Designing a minibinder for a Fulvivirga thioesterase family protein

The binder covers a surface made of a run of β-strand, the side of a nearby helix and several loops, with both hydrophobic and charged side chains on display. This surface belongs to a thioesterase family protein from Fulvivirga, and the sequence may represent just one domain of it.

Target sequence: MPYTHHIRVKEEHIDHMGHVNNVVYVQYVQDTAEAHWKNVANEEMIKGTLWIVIRHEIDYLSPAFAGDVLNATTWVEEAEGLKLPRFVSIKNQEGKDIIKARTLWCALDSKSHRPKRISEEMYTWFK

Starting binder, 65 residues: SDEPFRVDIRQRGNRLTIDITLLRPDPPLILEISPPDDDADRFLVRYRVDGEWRESVHPVRQEPN

Predicted structure:
Amino acid sequence: MPYTHHIRVKEEHIDHMGHVNNVVYVQYVQDTAEAHWKNVANEEMIKGTLWIVIRHEIDYLSPAFAGDVLNATTWVEEAEGLKLPRFVSIKNQEGKDIIKARTLWCALDSKSHRPKRISEEMYTWFK
Amino acid sequence: SDEPFRVDIRQRGNRLTIDITLLRPDPPLILEISPPDDDADRFLVRYRVDGEWRESVHPVRQEPN
Repeated sequence: MPYTHHIRVKEEHIDHMGHVNNVVYVQYVQDTAEAHWKNVANEEMIKGTLWIVIRHEIDYLSPAFAGDVLNATTWVEEAEGLKLPRFVSIKNQEGKDIIKARTLWCALDSKSHRPKRISEEMYTWFK
Repeated sequence: SDEPFRVDIRQRGNRLTIDITLLRPDPPLILEISPPDDDADRFLVRYRVDGEWRESVHPVRQEPN
């Protein structure tokens, strides 16, 4: 089941062209993934798991402006080995597409720092 | 010094691609990617490794359409 995260665009996110700096969307995407994880995982798993992004692919569709409230919708798909695909779609308050992102993540055990398999149980949390 | 990862950032039209390759067996614990103050051609990467915060700046390569 997709998860929605709300983002209020701050003045500090605006570049000299008057809209959100394209680099800032990378942080919005990472923030959304973290919010989803923290919403579905229990405290033990949150403490025990480190998520590392290894790829962003972001399509910039329309600009966003200071004061906008963005709706970031995210979901995951079947893991590719130890890599978990995550998609993020950001729309503004009027429903206009701002960005669409495809990302790849790797989970690590927080103590050993070794790669951690995405279990069937973890998949059910994201659904 | 030796960074624990390599970042390759490319732009092709309206698509940005960031690839991160882990170079050490102890990958960074936390990655943050932030814009520089007034330059959209670079990414500031903040990361924590070996208990310390570090920063690096990575250029965006423009690719032909």

All structures and binding effects here are computed predictions, with no experimental measurement behind them. Each candidate is made by mutating the incumbent, the best design so far, and is compared with it. Mutations always refer to the binder.

1. Problem: What do Q11L, L29S, S34K and A40G do to the starting design?

Solution: Predicted binding is about the same, so the starting design stays. Binder L29 packs against target L50 and H113, whereas the smaller, polar serine only grazes target L50 and I52. The other mutated positions have little contact before or after. Binder R15 also stops packing on target E57, but these losses carry no clear net cost.

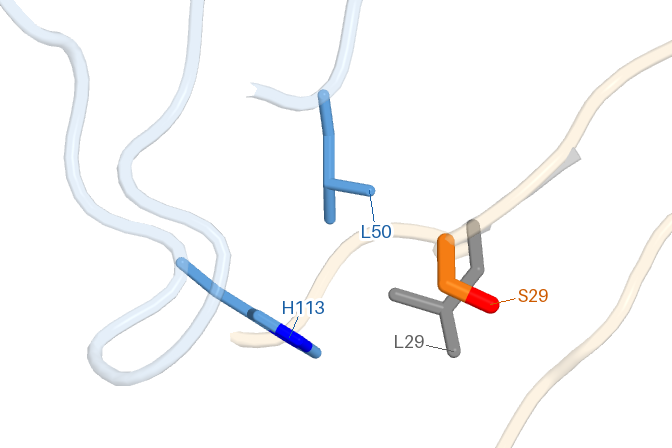
L29S is shown with target L50 and H113, with the old side chain gray, the new one orange and target residues blue. Throughout, dashed lines are the polar contacts of just the one model drawn; the text counts only contacts that most of the models share.

2. Problem: How does D19V, in the binder's second strand, affect binding?

Solution: It is expected to hurt, and is dropped. Binder D19 both packs against target R55 and forms a salt bridge with it. Valine keeps the packing but has no charge to offer. Binder R15 loses its packing on target E57 as well. Since this mutation comes alone, it suggests that an acidic partner for target R55 is worth having.

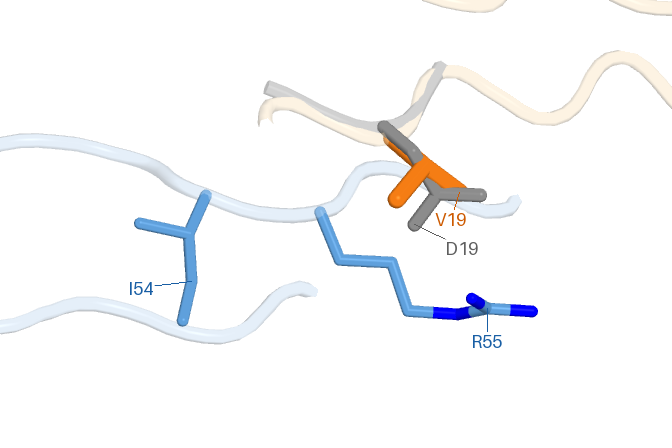
D19V is shown with target I54 and R55.

3. Problem: What follows from combining R15Y, T17R and P35A?

Solution: The candidate is predicted to bind far more weakly and is rejected. It has no reliable bound structure, so only the old contacts can guide us. Binder R15 forms salt bridges with target E57 and D59, which tyrosine cannot replace. Binder P35 rests on target V23 and V24, and T17 has only marginal contact. Lost charge pairing is one plausible cause.

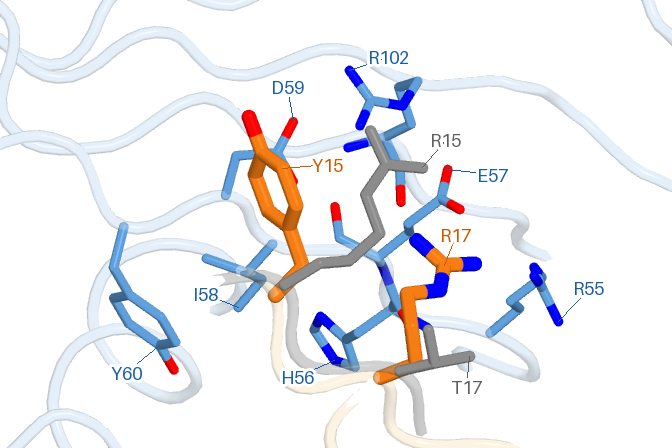
R15Y and T17R are overlaid on the incumbent's pose, near target residues R55 through Y60 and R102.

4. Problem: How does the binder fare with R10W, I18P, L31M and E32L?

Solution: These mutations are computed to be very unfavorable, with no trustworthy pose, and the incumbent stays. Binder I18 packs on target V26 and H56 and makes backbone hydrogen bonds with H56. Proline lacks an amide hydrogen and fits poorly in a strand, so it may break this pairing. The other mutations could also contribute.

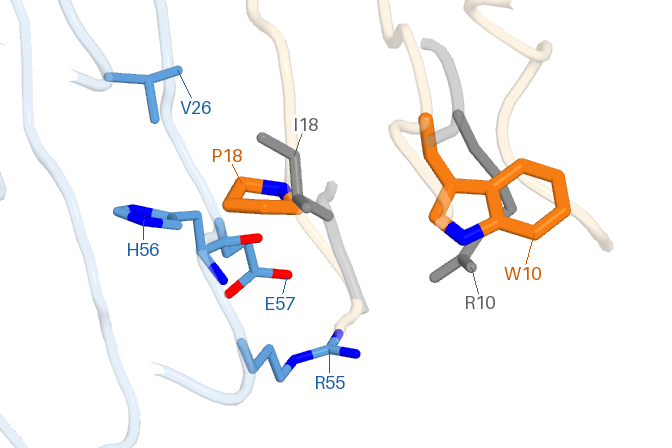
I18P and R10W are overlaid on the incumbent's pose, near target V26, R55, H56 and E57.

5. Problem: What happens with N14S, R15S, I18D and L31Y?

Solution: Much weaker binding is predicted, and the candidate, which cannot be placed with confidence, is set aside. In the incumbent, binder N14 hydrogen-bonds to the backbone of target Y60. Serine at 15 gives up the salt bridges, and aspartate at 18 would put a charge beside hydrophobic target V26. Any of these changes could matter.

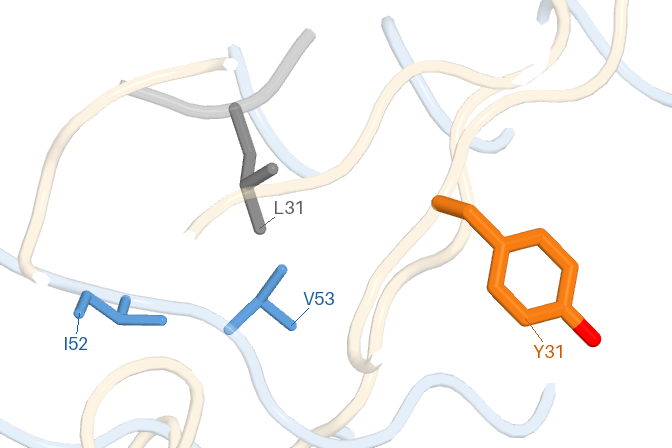
L31Y is overlaid on the incumbent's pose, near target I52 and V53.

6. Problem: What is the effect of P27R, in the loop after the binder's second strand?

Solution: It is expected to help, and the candidate becomes the incumbent. Binder P27 packs on target I52 and L108, yet the arginine finds no lasting contact. Its neighbors gain instead: binder D26 makes a backbone hydrogen bond to target R114, while binder P28 and I30 pack on target H113. Removing the rigid proline probably lets the loop settle differently, although binder I20 loses its packing on target V53.

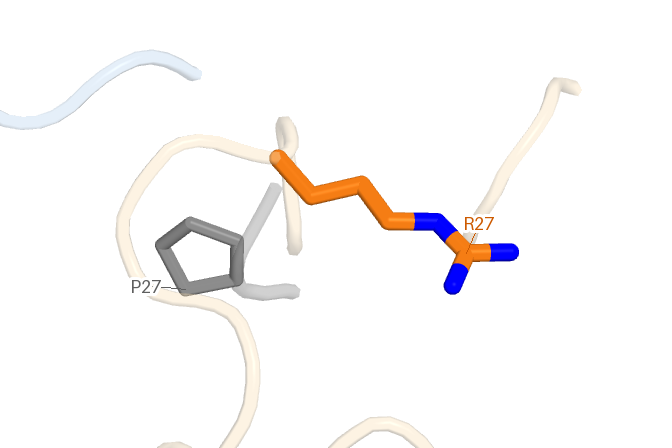
P27R is shown with the old binder overlaid on the new pose, and no target residue is near enough to be drawn.

7. Problem: What do P28F, I30P and A40P do to this incumbent?

Solution: The modelled interaction gets weaker, so none is kept. Binder P28 packs on target H113 and R114, but the phenylalanine here only brushes H113. Proline at 30 loses the isoleucine's contacts with target L50 and H113, and binder D26 loses its hydrogen bond. Position 40 stays peripheral. New packing by binder I20 and L29 apparently does not compensate.

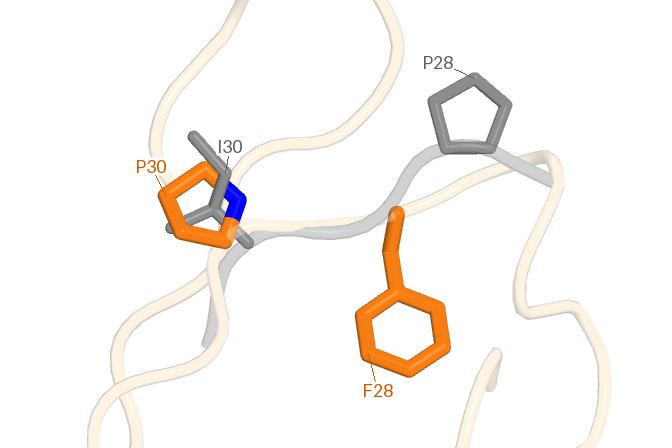
I30P and P28F are shown with the old binder overlaid on the new pose, and no target residue is near enough to be drawn.

8. Problem: How do R10L, I18V, D26W and F43Y change the interaction?

Solution: The candidate is predicted to bind far worse and is discarded. The binder shifts on the target. Valine at 18 keeps the backbone pairing with target H56, but both it and tyrosine at 43 lose contact with target V26. Binder R15 loses its salt bridge to target E57. Removing binder R10 from beside the similarly charged target R55 does not rescue the set, nor does a backbone hydrogen bond from binder W26 to target H113.

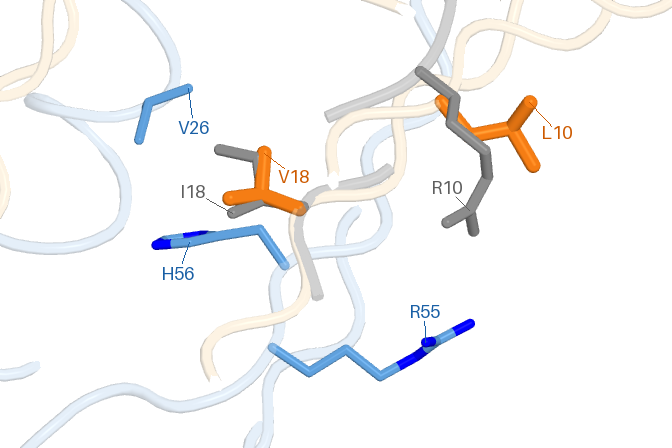
I18V and R10L are shown with target V26, R55 and H56.

9. Problem: What comes of R15Y, T17Y, D26W and P28S together?

Solution: They are expected to hurt greatly, and the incumbent is unchanged. No dependable pose emerges. As in candidate 3, tyrosine removes the positive charge facing target E57 and D59. The set also replaces binder D26 and P28, which contact target R114, so the blame cannot be assigned to one region.

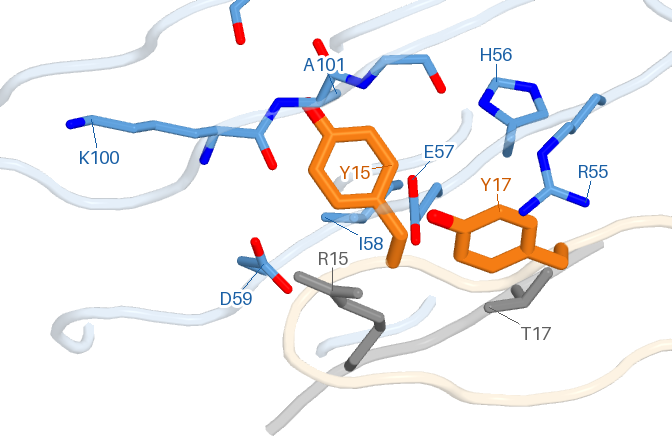
R15Y and T17Y are overlaid on the incumbent's pose, among target residues including R55, E57, D59 and R102.

10. Problem: How does the combination L22Q, P28F and I30P fare?

Solution: It is predicted to bind more tightly, and all three mutations are carried forward. Binder F28 reaches beyond the proline's footprint to target I52, C106, L108 and P115, a largely hydrophobic patch well suited to an aromatic ring. Its backbone also pairs with target H113. Binder P30 retains the packing on target L50 and H113, Q22 newly meets target I52, and R27 hydrogen-bonds to the backbone of target S112. Binder D26 loses its hydrogen bond and I20 its packing on target I54. Candidate 7 shares P28F and I30P, so the difference lies in adding L22Q, omitting A40P, or both.

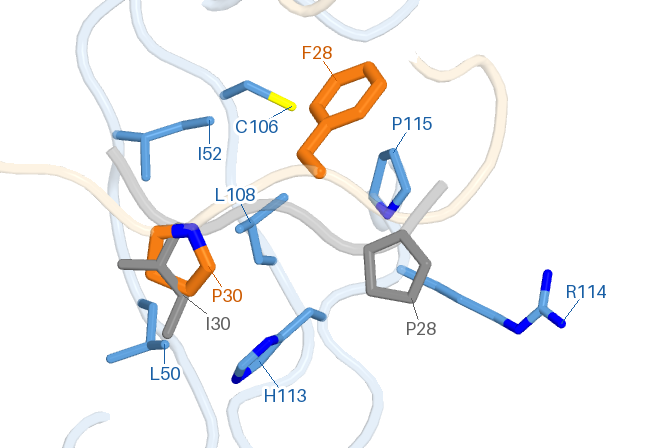
P28F and I30P are shown with target L50, I52, C106, L108, H113, R114 and P115.

11. Problem: What does V60I, near the binder's C-terminus, do by itself?

Solution: The modelled interaction is essentially unchanged, and the incumbent stays. Binder V60 has no steady contact, and the slightly longer isoleucine just reaches target V23. So light a touch probably buries too little surface to matter.

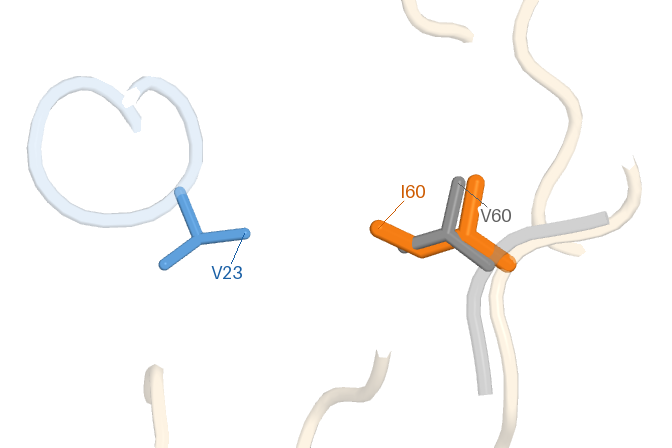
V60I is shown with target V23.

12. Problem: What is the result of R15M, D19Y, F28Y and L31V?

Solution: Predicted binding falls sharply, no credible pose remains, and the set is rejected. Methionine and tyrosine cannot make the salt bridges from binder R15 to target E57 and D59 or from binder D19 to target R55. F28Y also adds a hydroxyl to the ring that sits on the hydrophobic patch. Their separate costs are unknown.

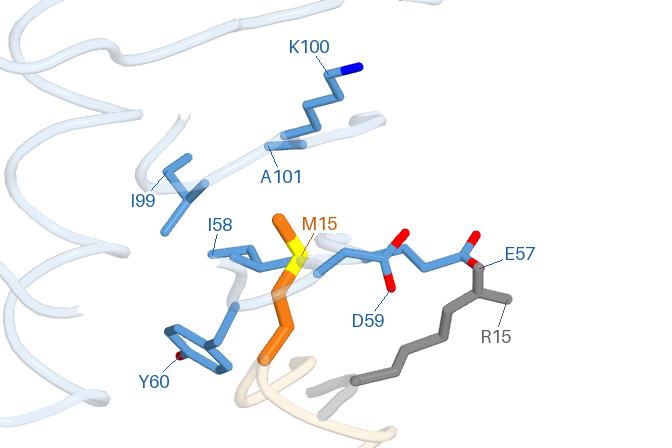
R15M is overlaid on the incumbent's pose, among target residues including E57, I58, D59 and Y60.

13. Problem: How do R27P, L29V, R48F and V60I act together?

Solution: They are computed to be favorable, giving a new incumbent. Binder R48, in the fourth strand, has no stable contact, whereas phenylalanine there packs on target H113. The restored proline at 27 also packs on H113, although the arginine's hydrogen bond to target S112 goes. Binder V29 and I60 remain marginal. The added ring is a plausible source of the gain, but it is not tested alone. Compare candidate 6: the value of proline at 27 may depend on the surrounding loop.

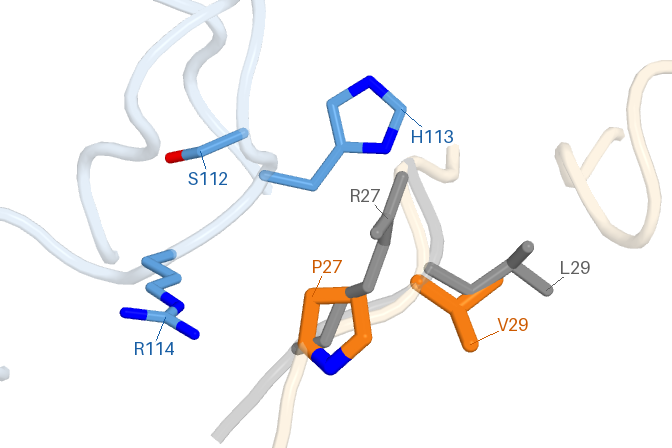
R27P and L29V are shown with target S112, H113 and R114.

14. Problem: What do Q11Y, R15K and I18N do to binding?

Solution: The modelled interaction gets much weaker, with no convincing pose, so the incumbent holds. Lysine keeps the charge at binder position 15, though it lacks arginine's broad hydrogen-bonding group. Asparagine makes position 18 polar where isoleucine packs on target V26. Binder Q11 only skims target Y60. The result cannot tell us whether lysine alone would serve.

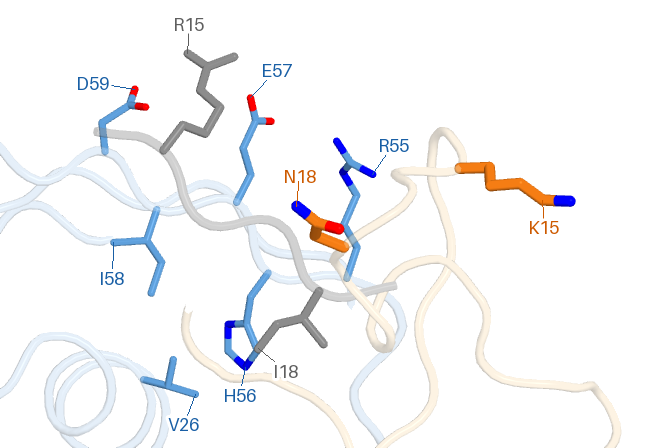
I18N and R15K are overlaid on the incumbent's pose, near target V26 and R55 through D59.

15. Problem: What happens with L16Y, I20V, L31R and P35F?

Solution: The candidate is expected to bind far worse and is not kept. Backbone pairing survives at binder positions 16 and 20, and several contacts appear: binder Y16 adds target N22, F35 adds target V24, and R31 packs on target I52 and hydrogen-bonds to the backbone of target V53. However, binder Q22 and F28 lose target I52, and binder P27 loses target H113. The arginine may crowd the loop away, though this is only an inference.

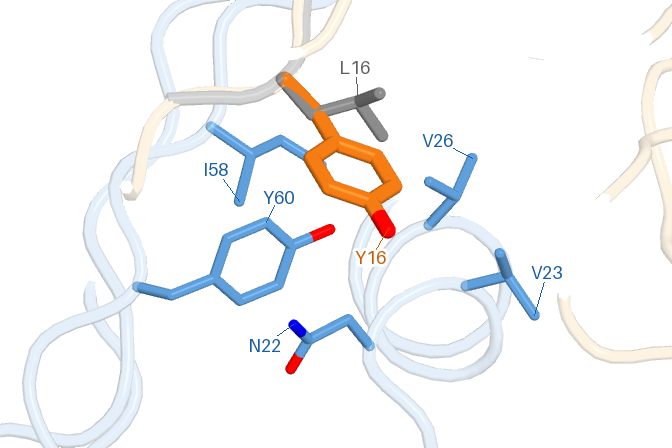
L16Y is shown with target N22, V23, V26, I58 and Y60.

16. Problem: How do D26E, V29L and L31M affect the design?

Solution: Weaker binding is predicted, and the incumbent stays. Binder D26 now forms a salt bridge with target R114, which glutamate keeps while adding packing on target P115. Methionine at 31 packs on target I52, which the leucine only brushes, and position 29 stays marginal. These contacts do not explain the decline.

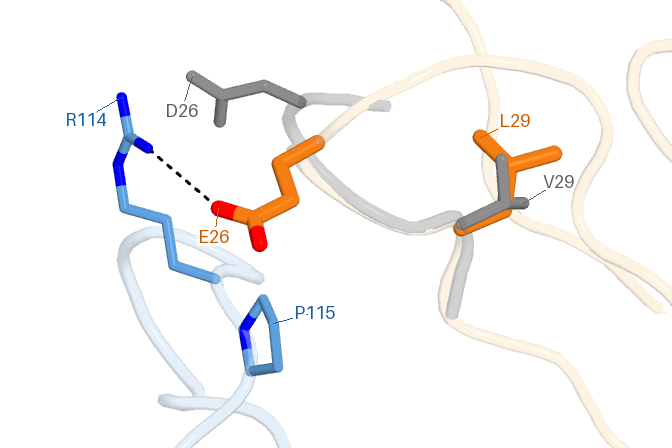
D26E and V29L are shown with target R114 and P115.

Candidate 13 is the best design overall. It differs from the start by L22Q, P28F, L29V, I30P, R48F and V60I, has a confidently modelled interface and is predicted to bind far better.

Final binder: SDEPFRVDIRQRGNRLTIDITQLRPDPFVPLEISPPDDDADRFLVRYFVDGEWRESVHPIRQEPN

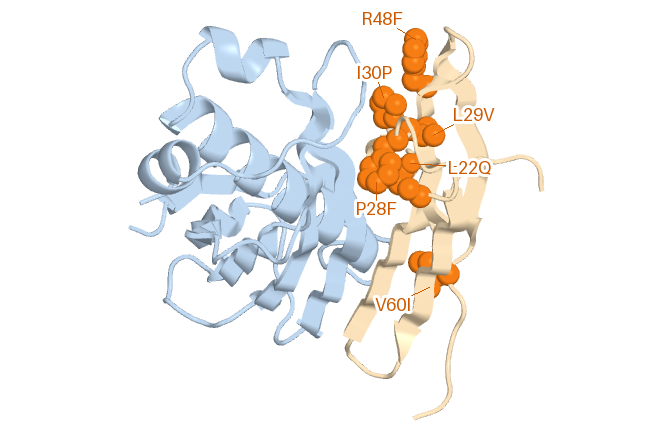
The final complex shows the target in pale blue and the binder in pale orange, with side chains that differ from the start as orange spheres.

What does this target want from a binder? The predictions favor a strand that pairs with its own, joining the backbones of binder N14, L16, I18 and I20 to target Y60, I58, H56 and I54. Along that strand, they favor an acid at 19 for target R55, arginine at 15 for target E57 and D59, and isoleucine at 18 against target V26. Every candidate that alters 15 or 18 is computed to be far worse, although always alongside other mutations.

On one side of the strand, the preferred model covers target V23 and V26 with nonpolar binder residues P35, A40 and F43. On the other, it places binder F28 on target I52, C106, L108 and P115, with Q22 also against I52. Binder P27, P30 and F48 surround target H113, and binder D26 pairs with target R114. These loop residues are best treated as a group, since the same mutations fare differently in different company.

The predictions argue against removing the strand's salt bridges, putting proline or a polar side chain at 18, and adding bulk that may displace the loop from target I52 and H113. Extra contacts alone are no guarantee of tighter predicted binding.